# Fitting a nanobody to a helix-turn-helix regulator

The chemical problem at this site is that greasy and charged side chains sit side by side. The target, a helix-turn-helix transcriptional regulator from Campylobacterales (possibly just one domain of it), offers methionine, isoleucine and leucine among lysines and glutamates. A binder has to cover the first group without stranding the charges of the second.

Target sequence: MEAYQKIKMIRKILGLSQEEFASKIGMKQRNYSYLENGQYELSYRVLRSIIETYDVNLCWFWYGKGEMFCK

Starting nanobody (VHH): QVQLQESGGGLVQPGGSLRLSCAASGDISRINSYGWYRQAPGHQRELVAVKINEDIEFYTESVKGRFTISRDNARKMVYLQMNSLKPEDTAVYYCNAIRITRTGGGPDLYSYWGQGTQVTVSS

Here is the predicted structure of the unmutated complex.
Amino acid sequence: MEAYQKIKMIRKILGLSQEEFASKIGMKQRNYSYLENGQYELSYRVLRSIIETYDVNLCWFWYGKGEMFCK
Amino acid sequence: QVQLQESGGGLVQPGGSLRLSCAASGDISRINSYGWYRQAPGHQRELVAVKINEDIEFYTESVKGRFTISRDNARKMVYLQMNSLKPEDTAVYYCNAIRITRTGGGPDLYSYWGQGTQVTVSS
């Protein structure tokens, strides 16, 4: 599973619109839409913001190990 | 409160099939997703498949094309159809449900687990 697909899964499980999800990580919705659809590369800074904002488990994100969220 | 009960595990030969079932009860109206995880001895629990609402599914790469998650809302059941089973699929399989509530500025997650059902694929 590609990183952009995992990010979409995170958003959908949280029940958030693209606009809501993007706003909490300081992105405009249109730029987030490109990211979530694999149309531009995921930067480290954007990934870190997603992980920290939504409490995503890094082991799951990179290796598929453990639960998706830390809490 | 949500309760999950798995069934359908067992011993199967490589190439065989099993269908796992998960009965959901309690306050299930706010469940946003159902999922299946598995844990083999000496390994961490890993996501196998998740169904979000009624029309979005994700699968881990090692099971794509072989496993299918499905949901029967009338019977309050979640299934995992497992085809072309391999020894590497041997694990305890857990049903998972995630409930979302929005009581503040953002969503709150509640995660519920079944007791697990053993799947053994013997070579």
């Amino acid at each position: 599973m590609e990183a952009y697909q995992k990010i979409k899964m995170i958003r959908k499980i949280l029940g958030l619109s693209q606009e809501e999800f993007a706003s909490k990580i300081g992105m405009k919705q249109r730029n987030y839409s490109y990211l979530e659809n694999g149309q531009y590369e995921l930067s480290y800074r954007v990934l870190r913001s997603i992980i920290e904002t939504y409490d995503v488990n890094l082991c799951w994100f990179w290796y598929g190990k453990g639960e998706m969220f830390c809490k | 409160q949500v309760q999950l009960q798995e069934s359908g595990g067992g011993l199967v030969q490589p190439g065989g099939s099993l269908r796992l079932s998960c009965a959901a009860s309690g306050d299930i109206s706010r469940i946003n997703s159902y999922g299946w995880y598995r844990q083999a001895p000496g390994h961490q629990r890993e996501l196998v498949a998740v169904k979000i609402n009624e029309d979005i599914e994700f699968y881990t790469e090692s099971v794509k094309g072989r496993f299918t998650i499905s949901r029967d809302n009338a019977r309050k059941m979640v299934y995992l159809q497992m085809n072309s089973l391999k020894p590497e699929d041997t694990a305890v399989y857990y049903c998972n449900a995630i409930r979302i509530t929005r009581t503040g500025g953002g969503p709150d997650l509640y995660s519920y687990w079944g007791q697990g059902t053993q799947v053994t694929v013997s070579s």

All structures and outcomes here are model predictions, with no experiment behind them. Numbering is sequential along each chain and follows no antibody scheme.

Initially, the binder's CDR1 and CDR2 meet the target stretch from M1 to I13, CDR3 reaches target I13, L14, L16, E20, K24 and F69, and framework residues meet target M1, M9 and the K65 to E67 loop. Each round mutates the best design so far, called the parent sequence, and is compared with it.

## Around target K12 and I13

Round 1 introduces I52E and R102K, and binding is predicted to weaken greatly. In the parent sequence, CDR2's I52 rests against target K12 and I13, while CDR3's R102 forms a salt bridge with target E20. The variant cannot be placed reliably, so its contacts are unknown. Glutamate may resent a greasy setting, and lysine has a different reach from arginine, but the two effects cannot be separated. Both mutations are dropped.

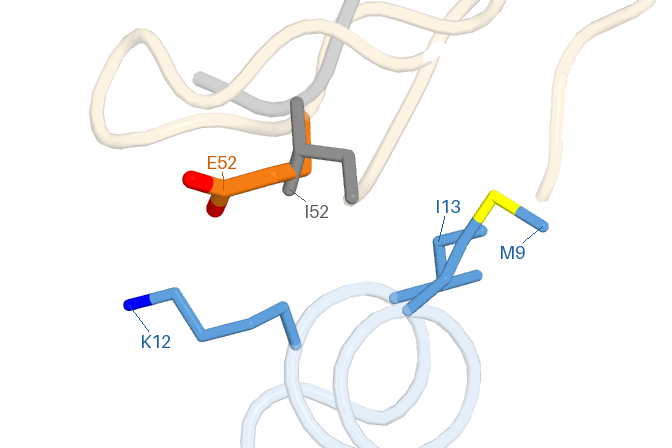
I52E near target M9, K12 and I13, with the old side chain gray, the new one orange and target residues blue, as in all the close-ups. Each close-up shows one of several predicted models, with close polar atoms joined by dashes; a bond that most other predictions lack is treated as absent in the text.

After S33W in round 2, the predicted affinity is far lower. This CDR1 serine only grazes target I13, and the tryptophan variant has no dependable bound structure. The likely explanation is too little room for an indole ring, so serine stays.

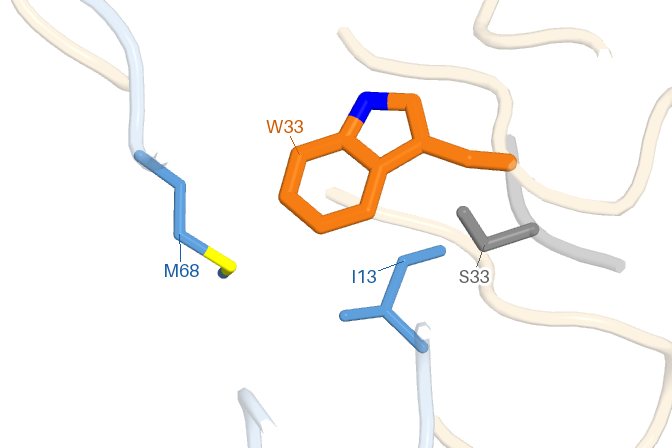
S33W with target I13 and M68.

With I56D in round 3, the binder is predicted to hold the target more firmly. CDR2's isoleucine lies against target K12, and aspartate keeps that contact while adding a salt bridge. Lysine is a hydrocarbon stalk with a positive tip, and the gain probably comes from engaging both parts. I56D joins the parent sequence.

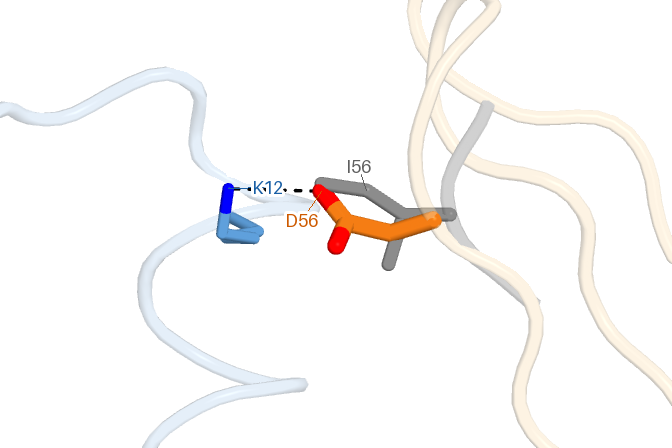
I56D with target K12.

## The hydrophobic surface from target M1 to F69

Round 4 tries L109I, and neither the variant nor the parent sequence is the better predicted binder. In this comparison, CDR3's leucine touches target F69, while isoleucine touches both F69 and L14. The two isomers seem to offer equivalent hydrophobic cover, and leucine is retained.

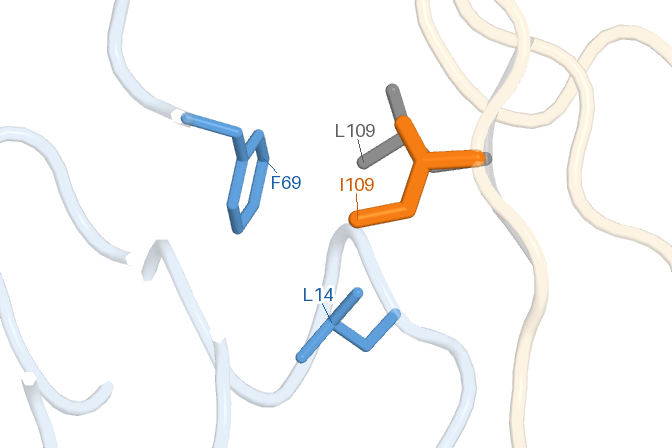
L109I with target L14 and F69.

If N32D and F58W are introduced, as in round 5, binding is expected to weaken sharply. CDR1's N32 hydrogen-bonds to the backbone of target K12 and I13, and CDR2's F58 covers target M1 and M9. No trustworthy complex emerges for the variant. Aspartate lacks asparagine's hydrogen-bond donor, and tryptophan may crowd the methionines. Either could be responsible, and neither is kept.

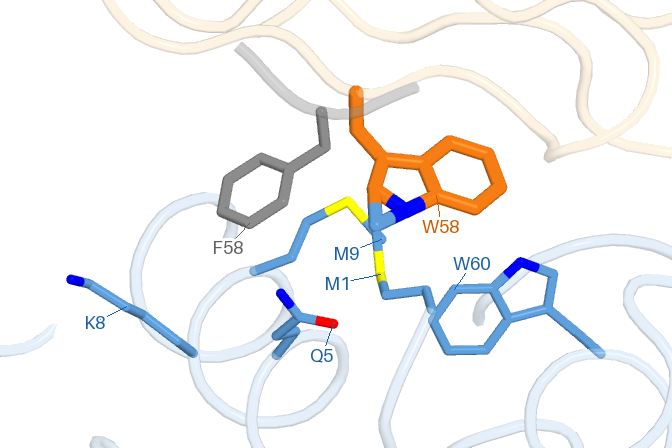
F58W with target M1, Q5, K8, M9 and W60.

After F58I and G105D in round 6, the computed affinity is much lower. I58 still reaches target M1 and M9, and CDR3's D105 preserves the glycine's backbone hydrogen bond to target K24, although binder V50 loses target M9. These contacts hardly explain so large a drop. Losing a flat ring or a flexible glycine might matter, and the pair is discarded.

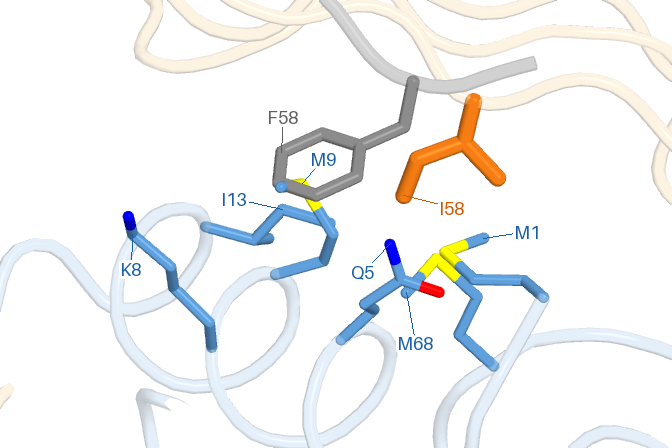
F58I with target M1, Q5, K8, M9, I13 and M68.

With I100W in round 7, the modelled grip on the target is far looser. CDR3's isoleucine sits against target L14, whereas tryptophan only skims I13 and L14, and binder P107 loses target L16. The large ring probably displaces the loop, so the mutation is rejected.

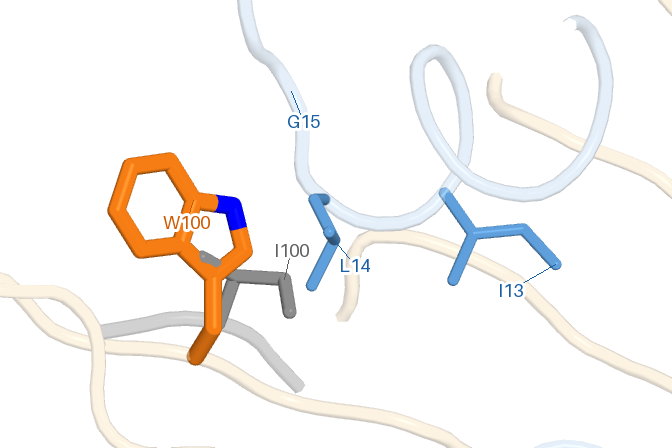
I100W with target I13, L14 and G15.

Round 8 pairs N32G with F58I, and the parent sequence is by far the better predicted binder. Glycine gives up N32's hydrogen bonds and merely brushes target I13, while I58 keeps M1 and M9. Binder S33 gains contact with target I13, binder I52 with target M9, and binder L47 makes a backbone hydrogen bond with target G64, evidently without compensating. F58I has now appeared in two large losses, which makes it suspect, but never alone. Neither mutation is adopted.

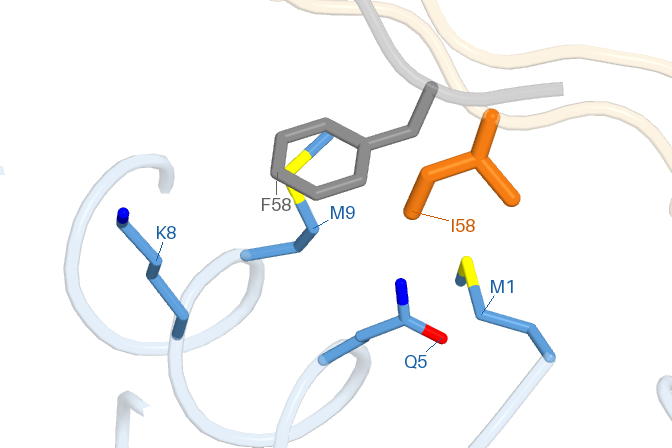
F58I with target M1, Q5, K8 and M9.

## CDR3 between target Y54 and L14

If I100V and G106I are introduced, as in round 9, binding is predicted to improve. Valine loosens position 100's contact with target L14, only grazing it and I13. G106 scarcely reaches target K24, but I106 lies against target Y54. Binder I52 also gains target M9, while binder N32 loses its bond to the K12 backbone. New hydrophobic contact with the tyrosine is a plausible cause, though neither mutation is isolated. Both enter the parent sequence.

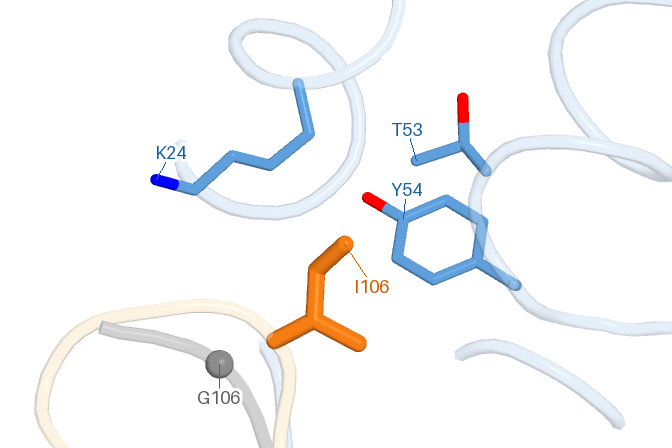
G106I with target K24, T53 and Y54.

After L109I is tried on this new background in round 10, the predicted affinity is about the same. Here leucine touches target L14 and F69, and isoleucine only F69. Binder V100 picks up L14, and binder R102 loses a hydrogen bond to the target G15 backbone. Neighbouring side chains appear able to share the job of covering L14. Leucine stays.

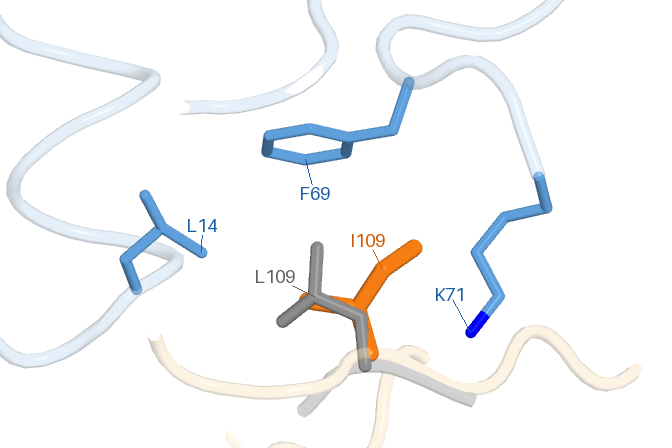
L109I with target L14, F69 and K71.

## CDR1, CDR2 and the surroundings of target I13

With N53G in round 11, the binder is expected to hold the target about as firmly. Neither residue at this CDR2 position makes a lasting target contact, which probably explains the indifference. Binder N32 regains its bond to the target K12 backbone, but the mutation is not carried forward.

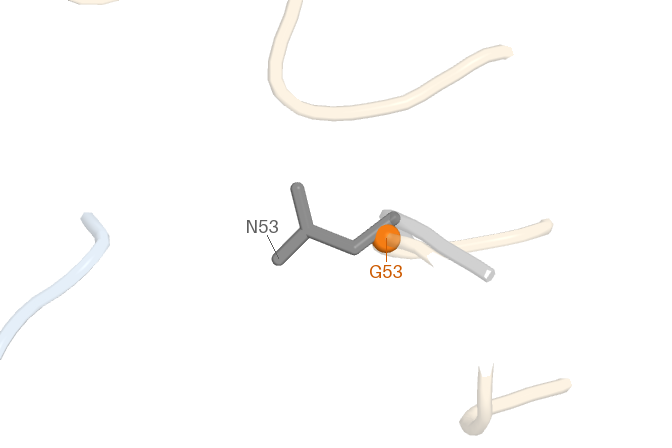
N53G, with no target residue close enough to be drawn.

Round 12 combines N32T and I98T, and the better predicted binder is the parent sequence. N32 hydrogen-bonds to the target I13 backbone, and CDR3's I98 presses against the same residue. Both threonines make only glancing contact with it, and binder I52 loses target M9. Threonine is probably too short for one role or too polar for the other, so the originals remain.

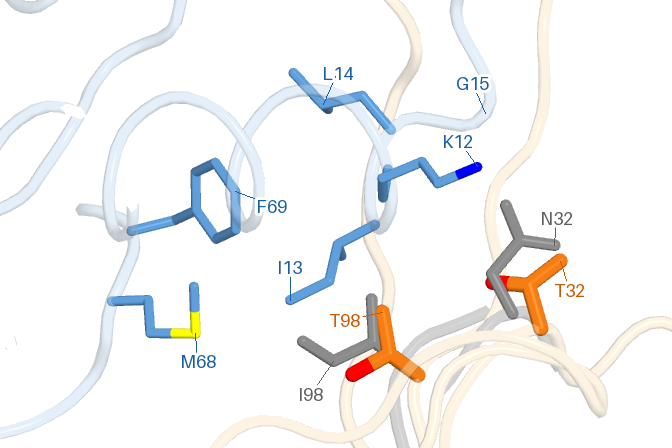
N32T and I98T with target K12, I13, L14, G15, M68 and F69.

If S33T is introduced, as in round 13, predicted binding stays about the same. Threonine turns serine's faint touch on target I13 into a proper contact, while binder I52 loses target M9. The position apparently has room for an extra methyl, though not for tryptophan. Serine is kept.

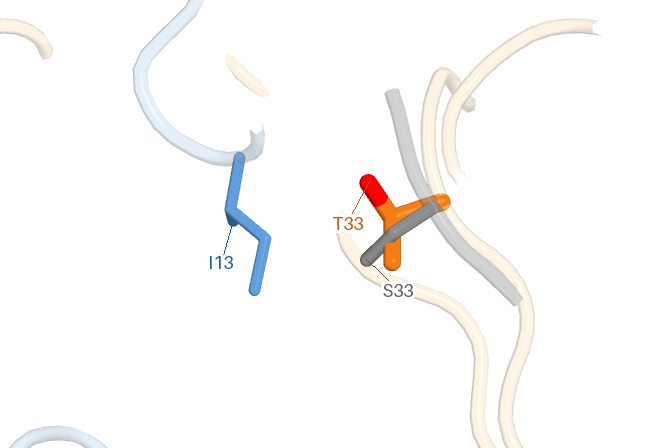
S33T with target I13.

After Y59N in round 14, the computed affinity is essentially unchanged. Both tyrosine and asparagine at this CDR2 position lie at the very edge of contact with target M1, so the ring likely contributes little to the interface. The parent sequence stands.

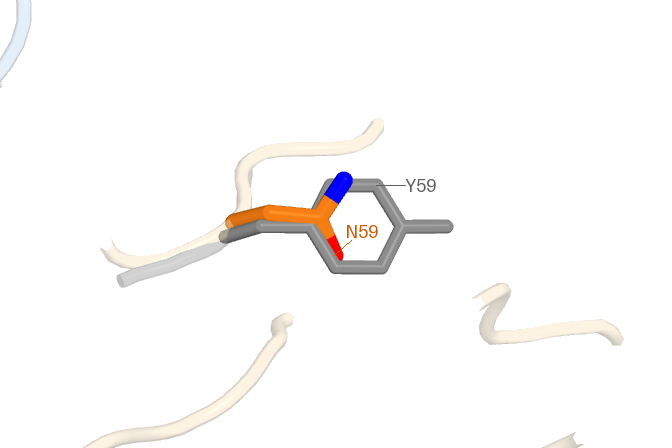
Y59N, with no target residue near enough to be shown.

## CDR3 along target G15 to K24

With R102H in round 15, the modelled hold on the target is about as firm. Arginine bridges to target E20 and hydrogen-bonds to the G15 backbone. Histidine gives up both and rests against G15, while binder N32 recovers its bond to the target K12 backbone. The salt bridge thus looks dispensable, perhaps because water competes for it. Arginine remains.

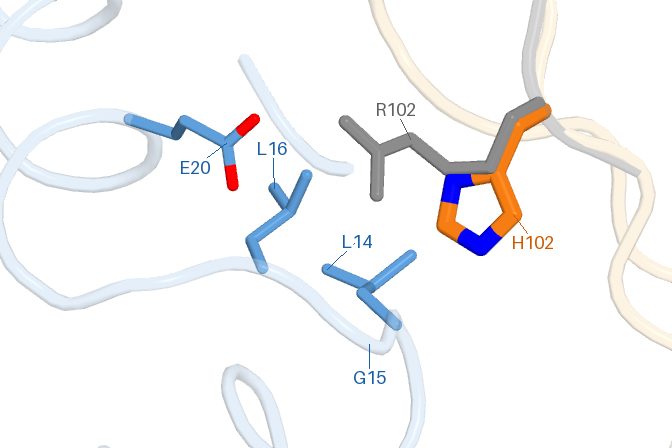
R102H with target L14, G15, L16 and E20.

Round 16 combines P107I with L109I, and neither sequence comes out as the better predicted binder. Proline contacts target L14 and L16, whereas I107 turns to K24 and Y54, and binder I106 loses Y54. Position 109 keeps target L14 and F69. Elsewhere, binder S33 and V50 gain target I13, binder L47 gains target W60, and binder I52 loses target M9. This looks like an even exchange of hydrophobic contacts, and the pair is not retained.

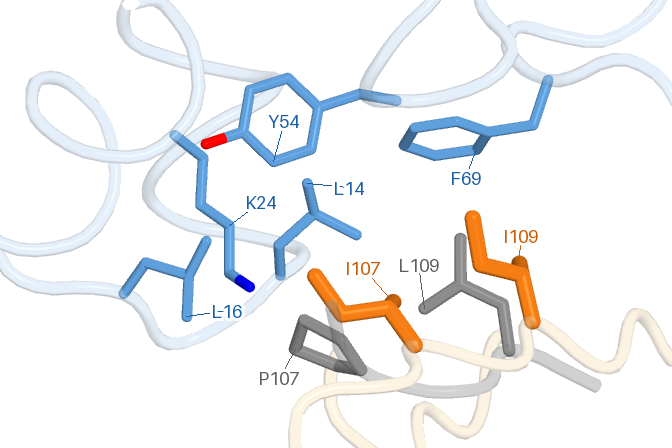
P107I and L109I with target L14, L16, K24, Y54 and F69.

## The whole complex

The best design overall is the round 9 variant, carrying I56D, I100V and G106I. It is predicted to bind far better than the starting nanobody, and its interface is modelled with confidence.

Final sequence: QVQLQESGGGLVQPGGSLRLSCAASGDISRINSYGWYRQAPGHQRELVAVKINEDDEFYTESVKGRFTISRDNARKMVYLQMNSLKPEDTAVYYCNAIRVTRTGGIPDLYSYWGQGTQVTVSS

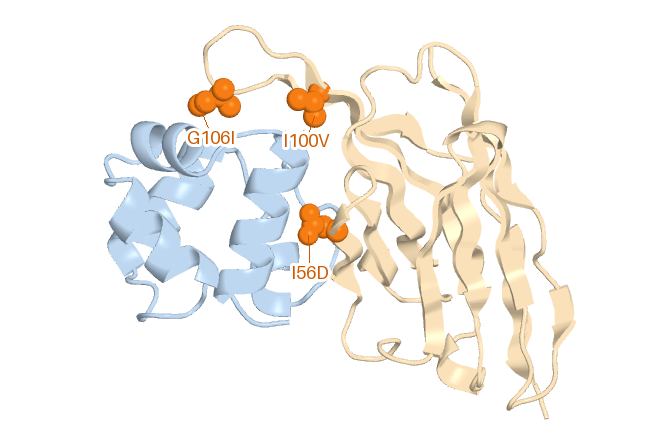
The final complex, with the target pale blue, the binder pale orange and side chains that differ from the start as orange spheres.

## What this target wants from a binder

The predictions favor moderately sized hydrophobic side chains over the target's nonpolar surface. Binder L47, V50, I52 and F58 cover target M9, with I52 and I98 on I13, P107 and L109 on L14, and I106 on Y54. Position 109 accepts leucine or isoleucine against target F69. Valine at 100 is favored together with isoleucine at 106.

Among polar contacts, the clearest preference is for aspartate at binder 56, facing target K12. Asparagine at 32 is worth keeping for its bond to the target I13 backbone, although its replacements all come paired with other mutations. Framework Q44, R45 and W113 meet target K65, G66 and E67 but are never varied. Binder positions 53 and 59 look tolerant, and histidine can stand in for R102.

The predictions argue most directly against tryptophan at binder 33 or 100. With less certainty about individual blame, they also discourage replacing F58, putting polar residues at 52 or 98, and swapping G105 for aspartate.